Interviewer: How does a binder cover a water-repelling patch of helix while also satisfying the charged side chains around it? That is the problem on our target, a HicB-like antitoxin domain-containing protein. The binder is a nanobody, and both chains are numbered sequentially, without an antibody scheme.

Target: MRYVYPCNIEGNETDGDGFTAIFPDVNGAITGGFTFKEALINAEDCLVVALSACVDCYEELPTPSPYQKGQELLTVQPVIAAQLDLYTAMREQNIGLPQLAQRLGISEDAAAPLLSLDYRTPIGQVIEAMYAVGCAPAVTEQVA

Starting nanobody: EVQLVESGGGLVQAGGSLRLSCVASGISISNLMLAWYRQPPGNERDWVATIGITASLYADSVKGRFTVSRDNAKNTLYLQMNSLEPEDTATYYCWDRRNHIWGQGTLVTVSS

Designer: Every structure and binding outcome here comes from computation rather than experiment.

Interviewer: In CDR1, binder M33 rests against target V48, V49 and S52. Does M33->Y weaken or strengthen the association?

Designer: It weakens it, by prediction. Tyrosine keeps both valines and hydrogen-bonds to target D45, but loses S52, while binder T54 loses a hydrogen bond to D45. The ring may disturb its neighbours' fit.

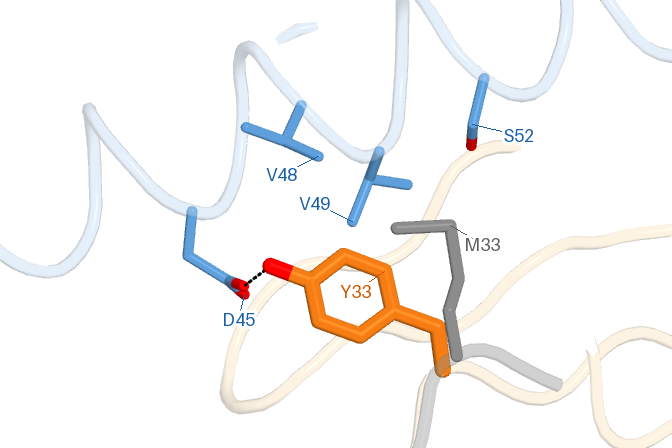
M33->Y beside target D45, V48, V49 and S52, with the old side chain gray, the new one orange and target residues blue. Only one of the repeated predictions is pictured each time, with dashes for its possible hydrogen bonds; the text counts only contacts that most of the models share.

Interviewer: In CDR2, L57 touches target A29, V49 and A50. How does L57->R compare with the parent sequence, our best so far?

Designer: Its predicted affinity falls short. Arginine hydrogen-bonds to the target's N27 backbone but keeps only A50 of those contacts, and binder R97 loses its packing against target D56. A charged group probably suits this nonpolar patch poorly.

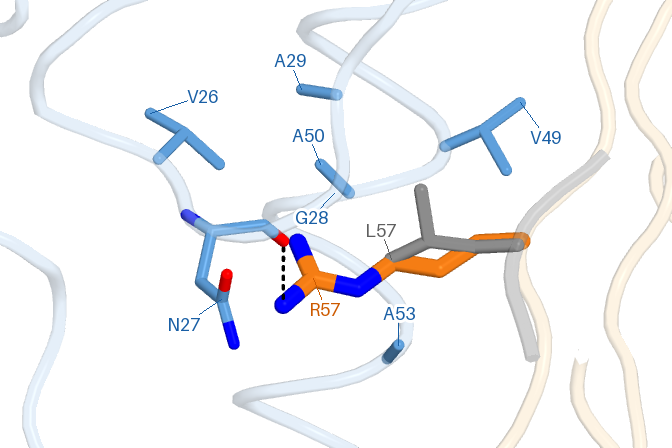
L57->R with target N27, A29, V49 and A50.

Interviewer: L32 in CDR1 only grazes target R120. Weaker or stronger with L32->D?

Designer: Stronger, in the model. Aspartate forms a salt bridge with R120, which apparently outweighs repulsion from nearby target D118. D32 joins the parent sequence.

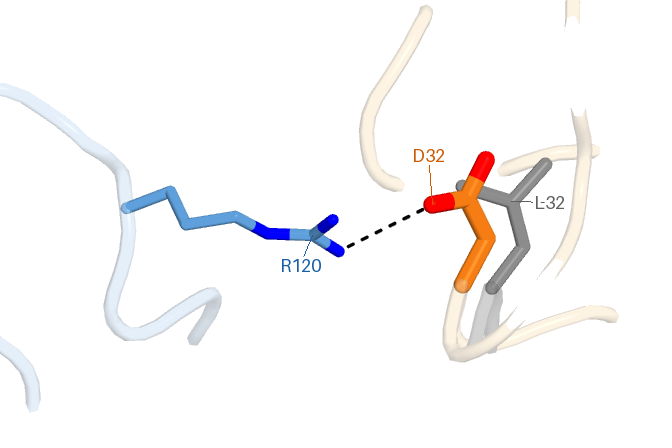
L32->D beside target R120.

Interviewer: Does D32->S, replacing that salt-bridging side chain, weaken or strengthen binding?

Designer: It is predicted to weaken it. Serine hardly reaches target R120, much like the original leucine. This suggests that the negative charge matters, beyond simply being small and polar.

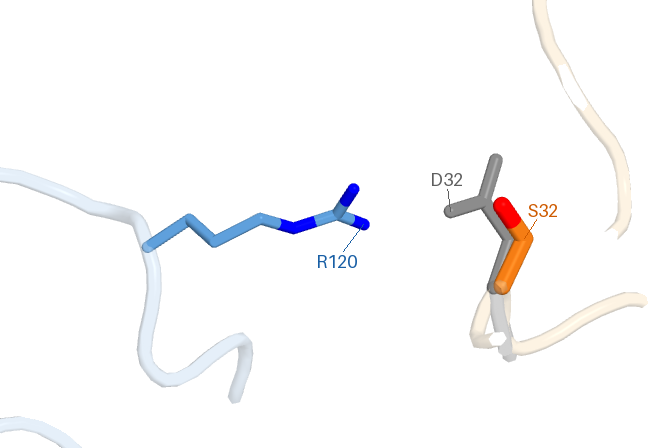
D32->S beside target R120.

Interviewer: In CDR3, H100 lies against target D109 and A112. How does H100->N compare with the parent sequence?

Designer: It comes out ahead in computed affinity and is carried forward. Asparagine keeps the A112 contact and hydrogen-bonds to D109. Its compact amide may fit better here than the ring.

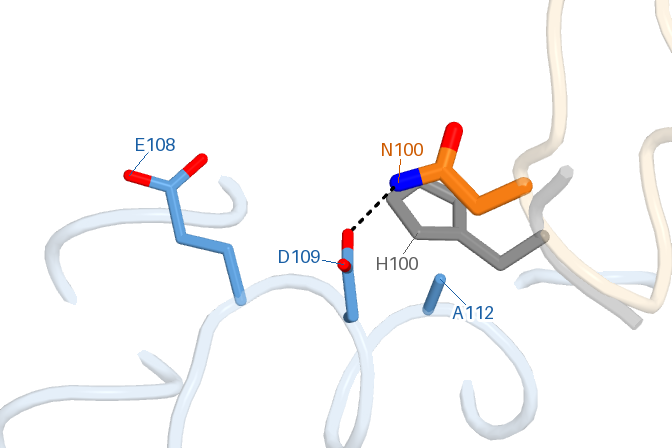
H100->N with target E108, D109 and A112.

Interviewer: W95 in CDR3 leans on target D56. Weaker or stronger with W95->Q?

Designer: Neither, by prediction, so W95 stays. Glutamine makes no lasting contact. Binder Y37 gains a hydrogen bond to D56 and binder N100 meets target P113, while binder R97 loses packing against D56 and binder R98 its salt bridge to target D118. These shifts may cancel.

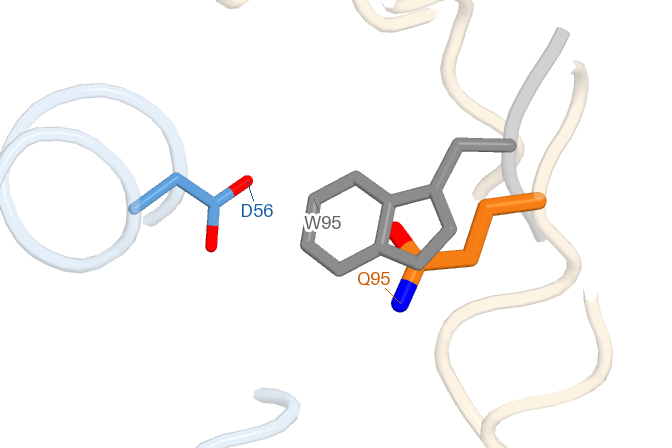
W95->Q beside target D56.

Interviewer: R97 in CDR3 touches target D56 and S116, forms a salt bridge with D56, and hydrogen-bonds to the backbone of L115 and S116. Does R97->Y weaken or strengthen the association?

Designer: It weakens the predicted association greatly. No reliable bound arrangement emerges, so I cannot describe new contacts. Tyrosine presumably cannot replace arginine's combination of positive charge and hydrogen-bond donors.

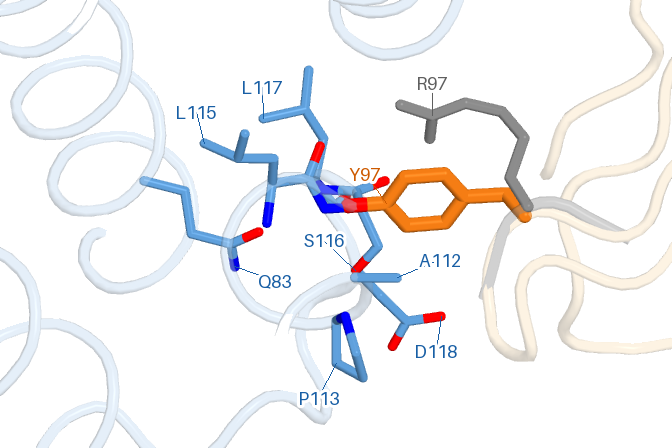
R97->Y laid onto the earlier design's pose, near target L115, S116, L117 and D118.

Interviewer: Binder N100 hydrogen-bonds to target D109 and touches A112. How does N100->M compare with the parent sequence?

Designer: It matches it closely in modelled affinity, and N100 stays. Methionine keeps A112 but loses the hydrogen bond, while binder R97 gains contact with target S52. That bond therefore seems dispensable.

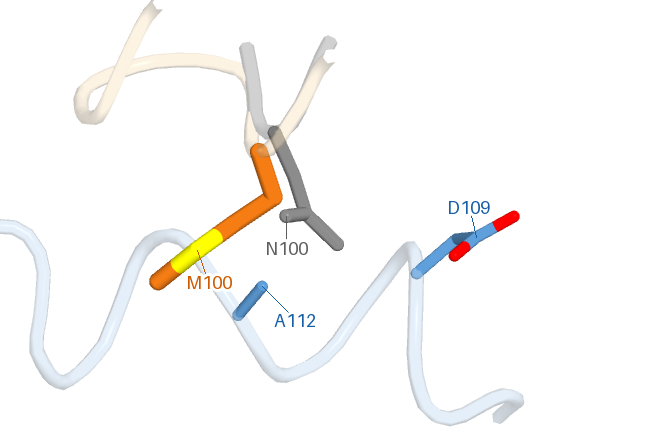
N100->M with target D109 and A112.

Interviewer: At this step, binder L57 sits against target G28 and A50. Weaker or stronger with L57->I?

Designer: Stronger, the prediction says, and I57 enters the parent sequence. Isoleucine retains both contacts and adds target V49. Branching closer to the backbone probably fits this surface better while preserving the nonpolar character that arginine gives up.

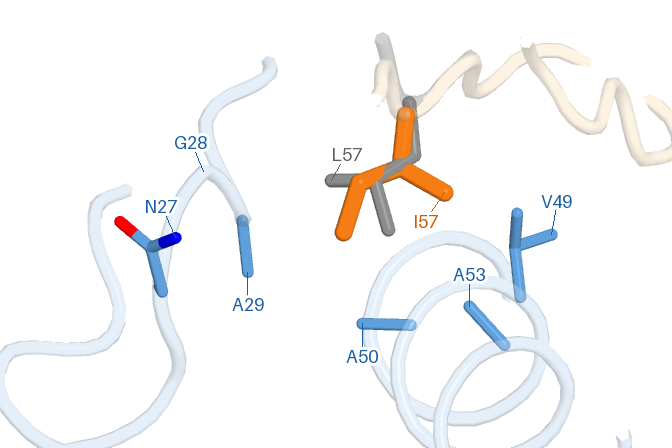
L57->I with target G28, V49 and A50.

Interviewer: Does N100->Q, lengthening the amide that meets target D109 and A112, weaken or strengthen binding?

Designer: It weakens computed binding. Glutamine touches A112 without bonding to D109. Binder R97 gains target S52, and binder W47, in the framework, loses target A53. Since methionine drops the same bond without penalty, that loss alone does not explain the result.

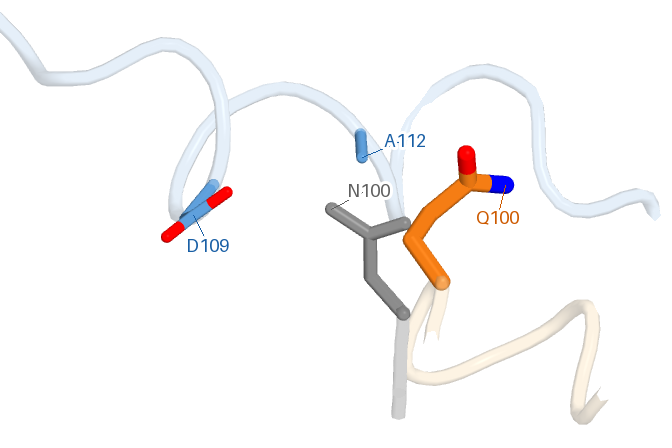
N100->Q with target D109 and A112.

Interviewer: T54 in CDR2 touches target N42 and hydrogen-bonds to N42 and D45, with its backbone also bonding to D45. How does T54->V compare with the parent sequence?

Designer: Their expected affinities are about equal, so T54 remains. Valine keeps the N42 packing and the backbone bond. The two side chains have similar shapes, which suggests the hydroxyl adds little overall.

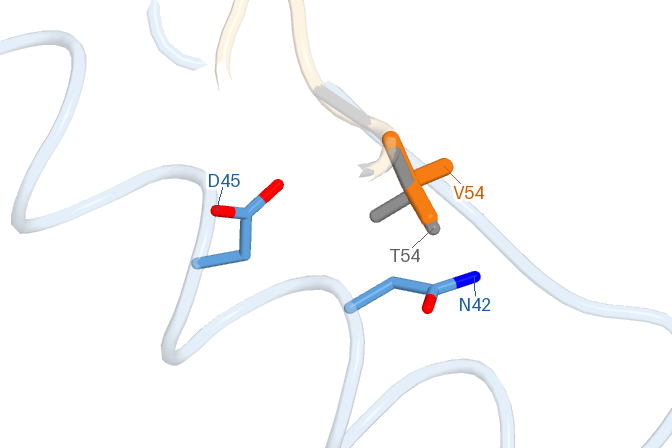
T54->V with target N42 and D45.

Interviewer: G52 in CDR2 only brushes target D45 and V49. Weaker or stronger with G52->R?

Designer: Weaker, in the model. Yet arginine forms a salt bridge with D45 and lies against D45, V48 and V49, while binder I53 and R97 also gain contacts. The contacts do not explain the decline, though crowding or lost backbone freedom might.

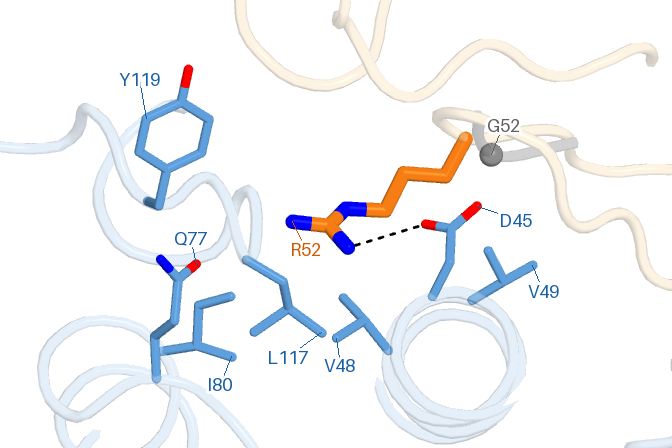
G52->R with target D45, V48 and V49.

Interviewer: A55 in CDR2 nestles against target D45 and C46, and its backbone hydrogen-bonds to D45. Does A55->Y weaken or strengthen the association?

Designer: It weakens it sharply, by prediction. Tyrosine keeps those interactions, reaches target T31 and V49, and bonds to the G28 backbone. The added contacts give no reason for a loss, but I suspect that accommodating the ring strains the fit.

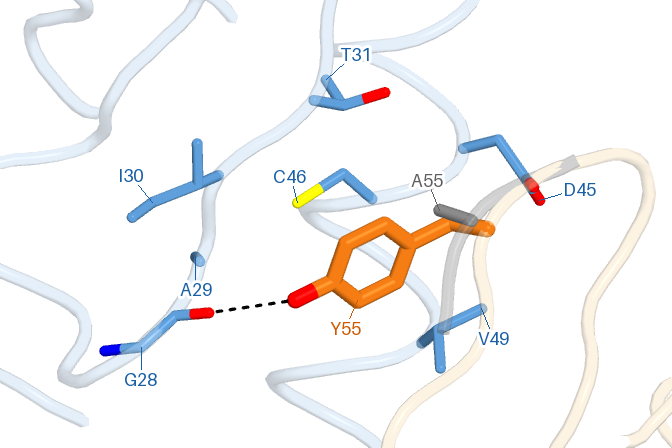
A55->Y with target G28, T31, D45, C46 and V49.

Interviewer: R98 in CDR3 forms a salt bridge with target D118 and rests against both it and the like-charged R120. How does R98->W compare with the parent sequence?

Designer: It is about level in predicted affinity, and R98 is retained. Tryptophan spreads over target P113, D118, R120 and T121. That broader packing may offset losing the salt bridge and binder R97's hydrogen bond to target L115.

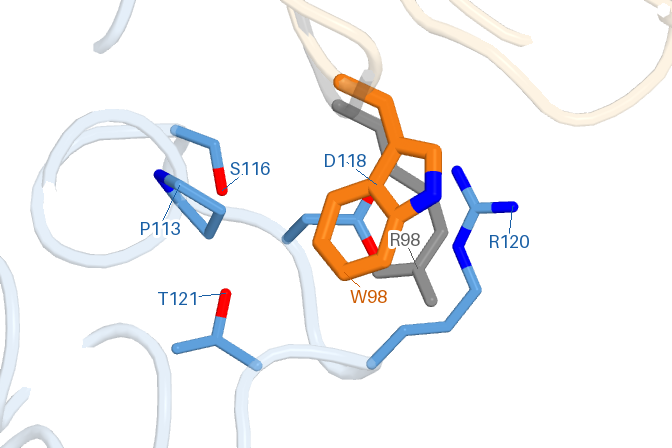
R98->W with target P113, D118, R120 and T121.

Interviewer: Binder R97 still links target D56 with the backbone of L115 and S116. Weaker or stronger with R97->E?

Designer: Far weaker, as computed, and the model cannot place the binder with confidence. Glutamate would probably repel D56, and its side chain cannot donate those hydrogen bonds. As with tyrosine, losing arginine's chemistry is the likely cause.

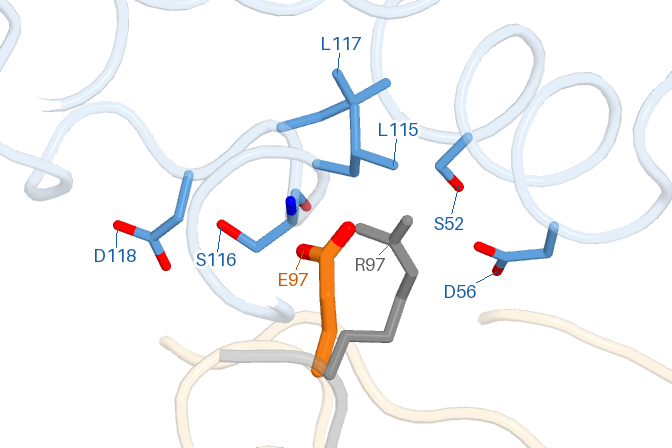
R97->E laid onto the earlier design's pose, near target D56, L115 and S116.

Interviewer: How does A55->L, replacing the alanine against target D45 and C46, compare with the parent sequence?

Designer: It falls far short in predicted affinity. Leucine touches target T31 and C46 but loses the backbone bond to D45. Binder M33 also loses target V48, and binder T54 its bond to target N42. Tyrosine keeps the backbone bond and still fares badly, so bulk is the likelier shared problem.

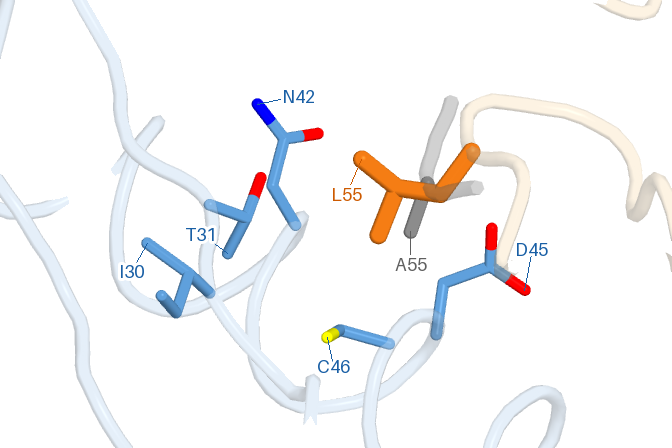
A55->L with target T31, N42, D45 and C46.

Interviewer: Which design is best overall?

Designer: The one carrying the substitutions L32->D/L57->I/H100->N. It is predicted to bind far better than the start, with a confidently modelled interface.

Final sequence: EVQLVESGGGLVQAGGSLRLSCVASGISISNDMLAWYRQPPGNERDWVATIGITASIYADSVKGRFTVSRDNAKNTLYLQMNSLEPEDTATYYCWDRRNNIWGQGTLVTVSS

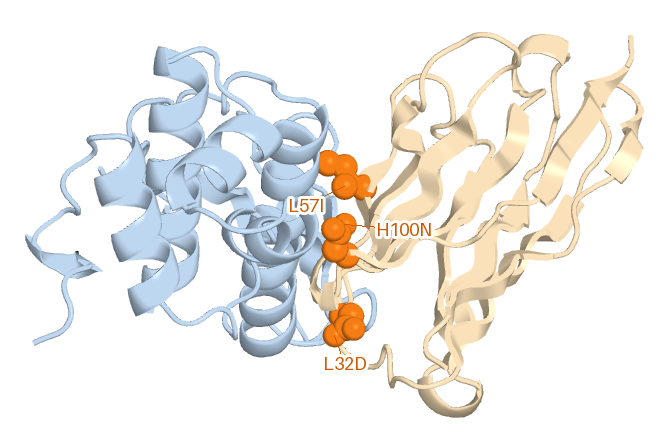
The whole final complex, target pale blue and binder pale orange, with the side chains of L32->D/L57->I/H100->N as orange spheres.

Interviewer: What does this target want from a binder?

Designer: The predictions favor an arginine at binder position 97, joining target D56 to the backbone of L115 and S116. They also favor a close-fitting CDR2, whose backbone at 53 to 55 hydrogen-bonds to target D45, with small residues at 52 and 55.

Binder M33, T50 and I57 cover the patch around target V49, with isoleucine the preferred nonpolar shape at 57, while binder W47 covers target A53 and C57. An acidic residue at binder position 32 complements target R120. Asparagine suits position 100, although methionine does about as well, and positions 54, 95 and 98 each tolerate the one alternative tried.

The predictions argue against replacing R97, adding bulk at 52 or 55, and using tyrosine at 33, arginine at 57 or glutamine at 100, even where the substitution brings new contacts.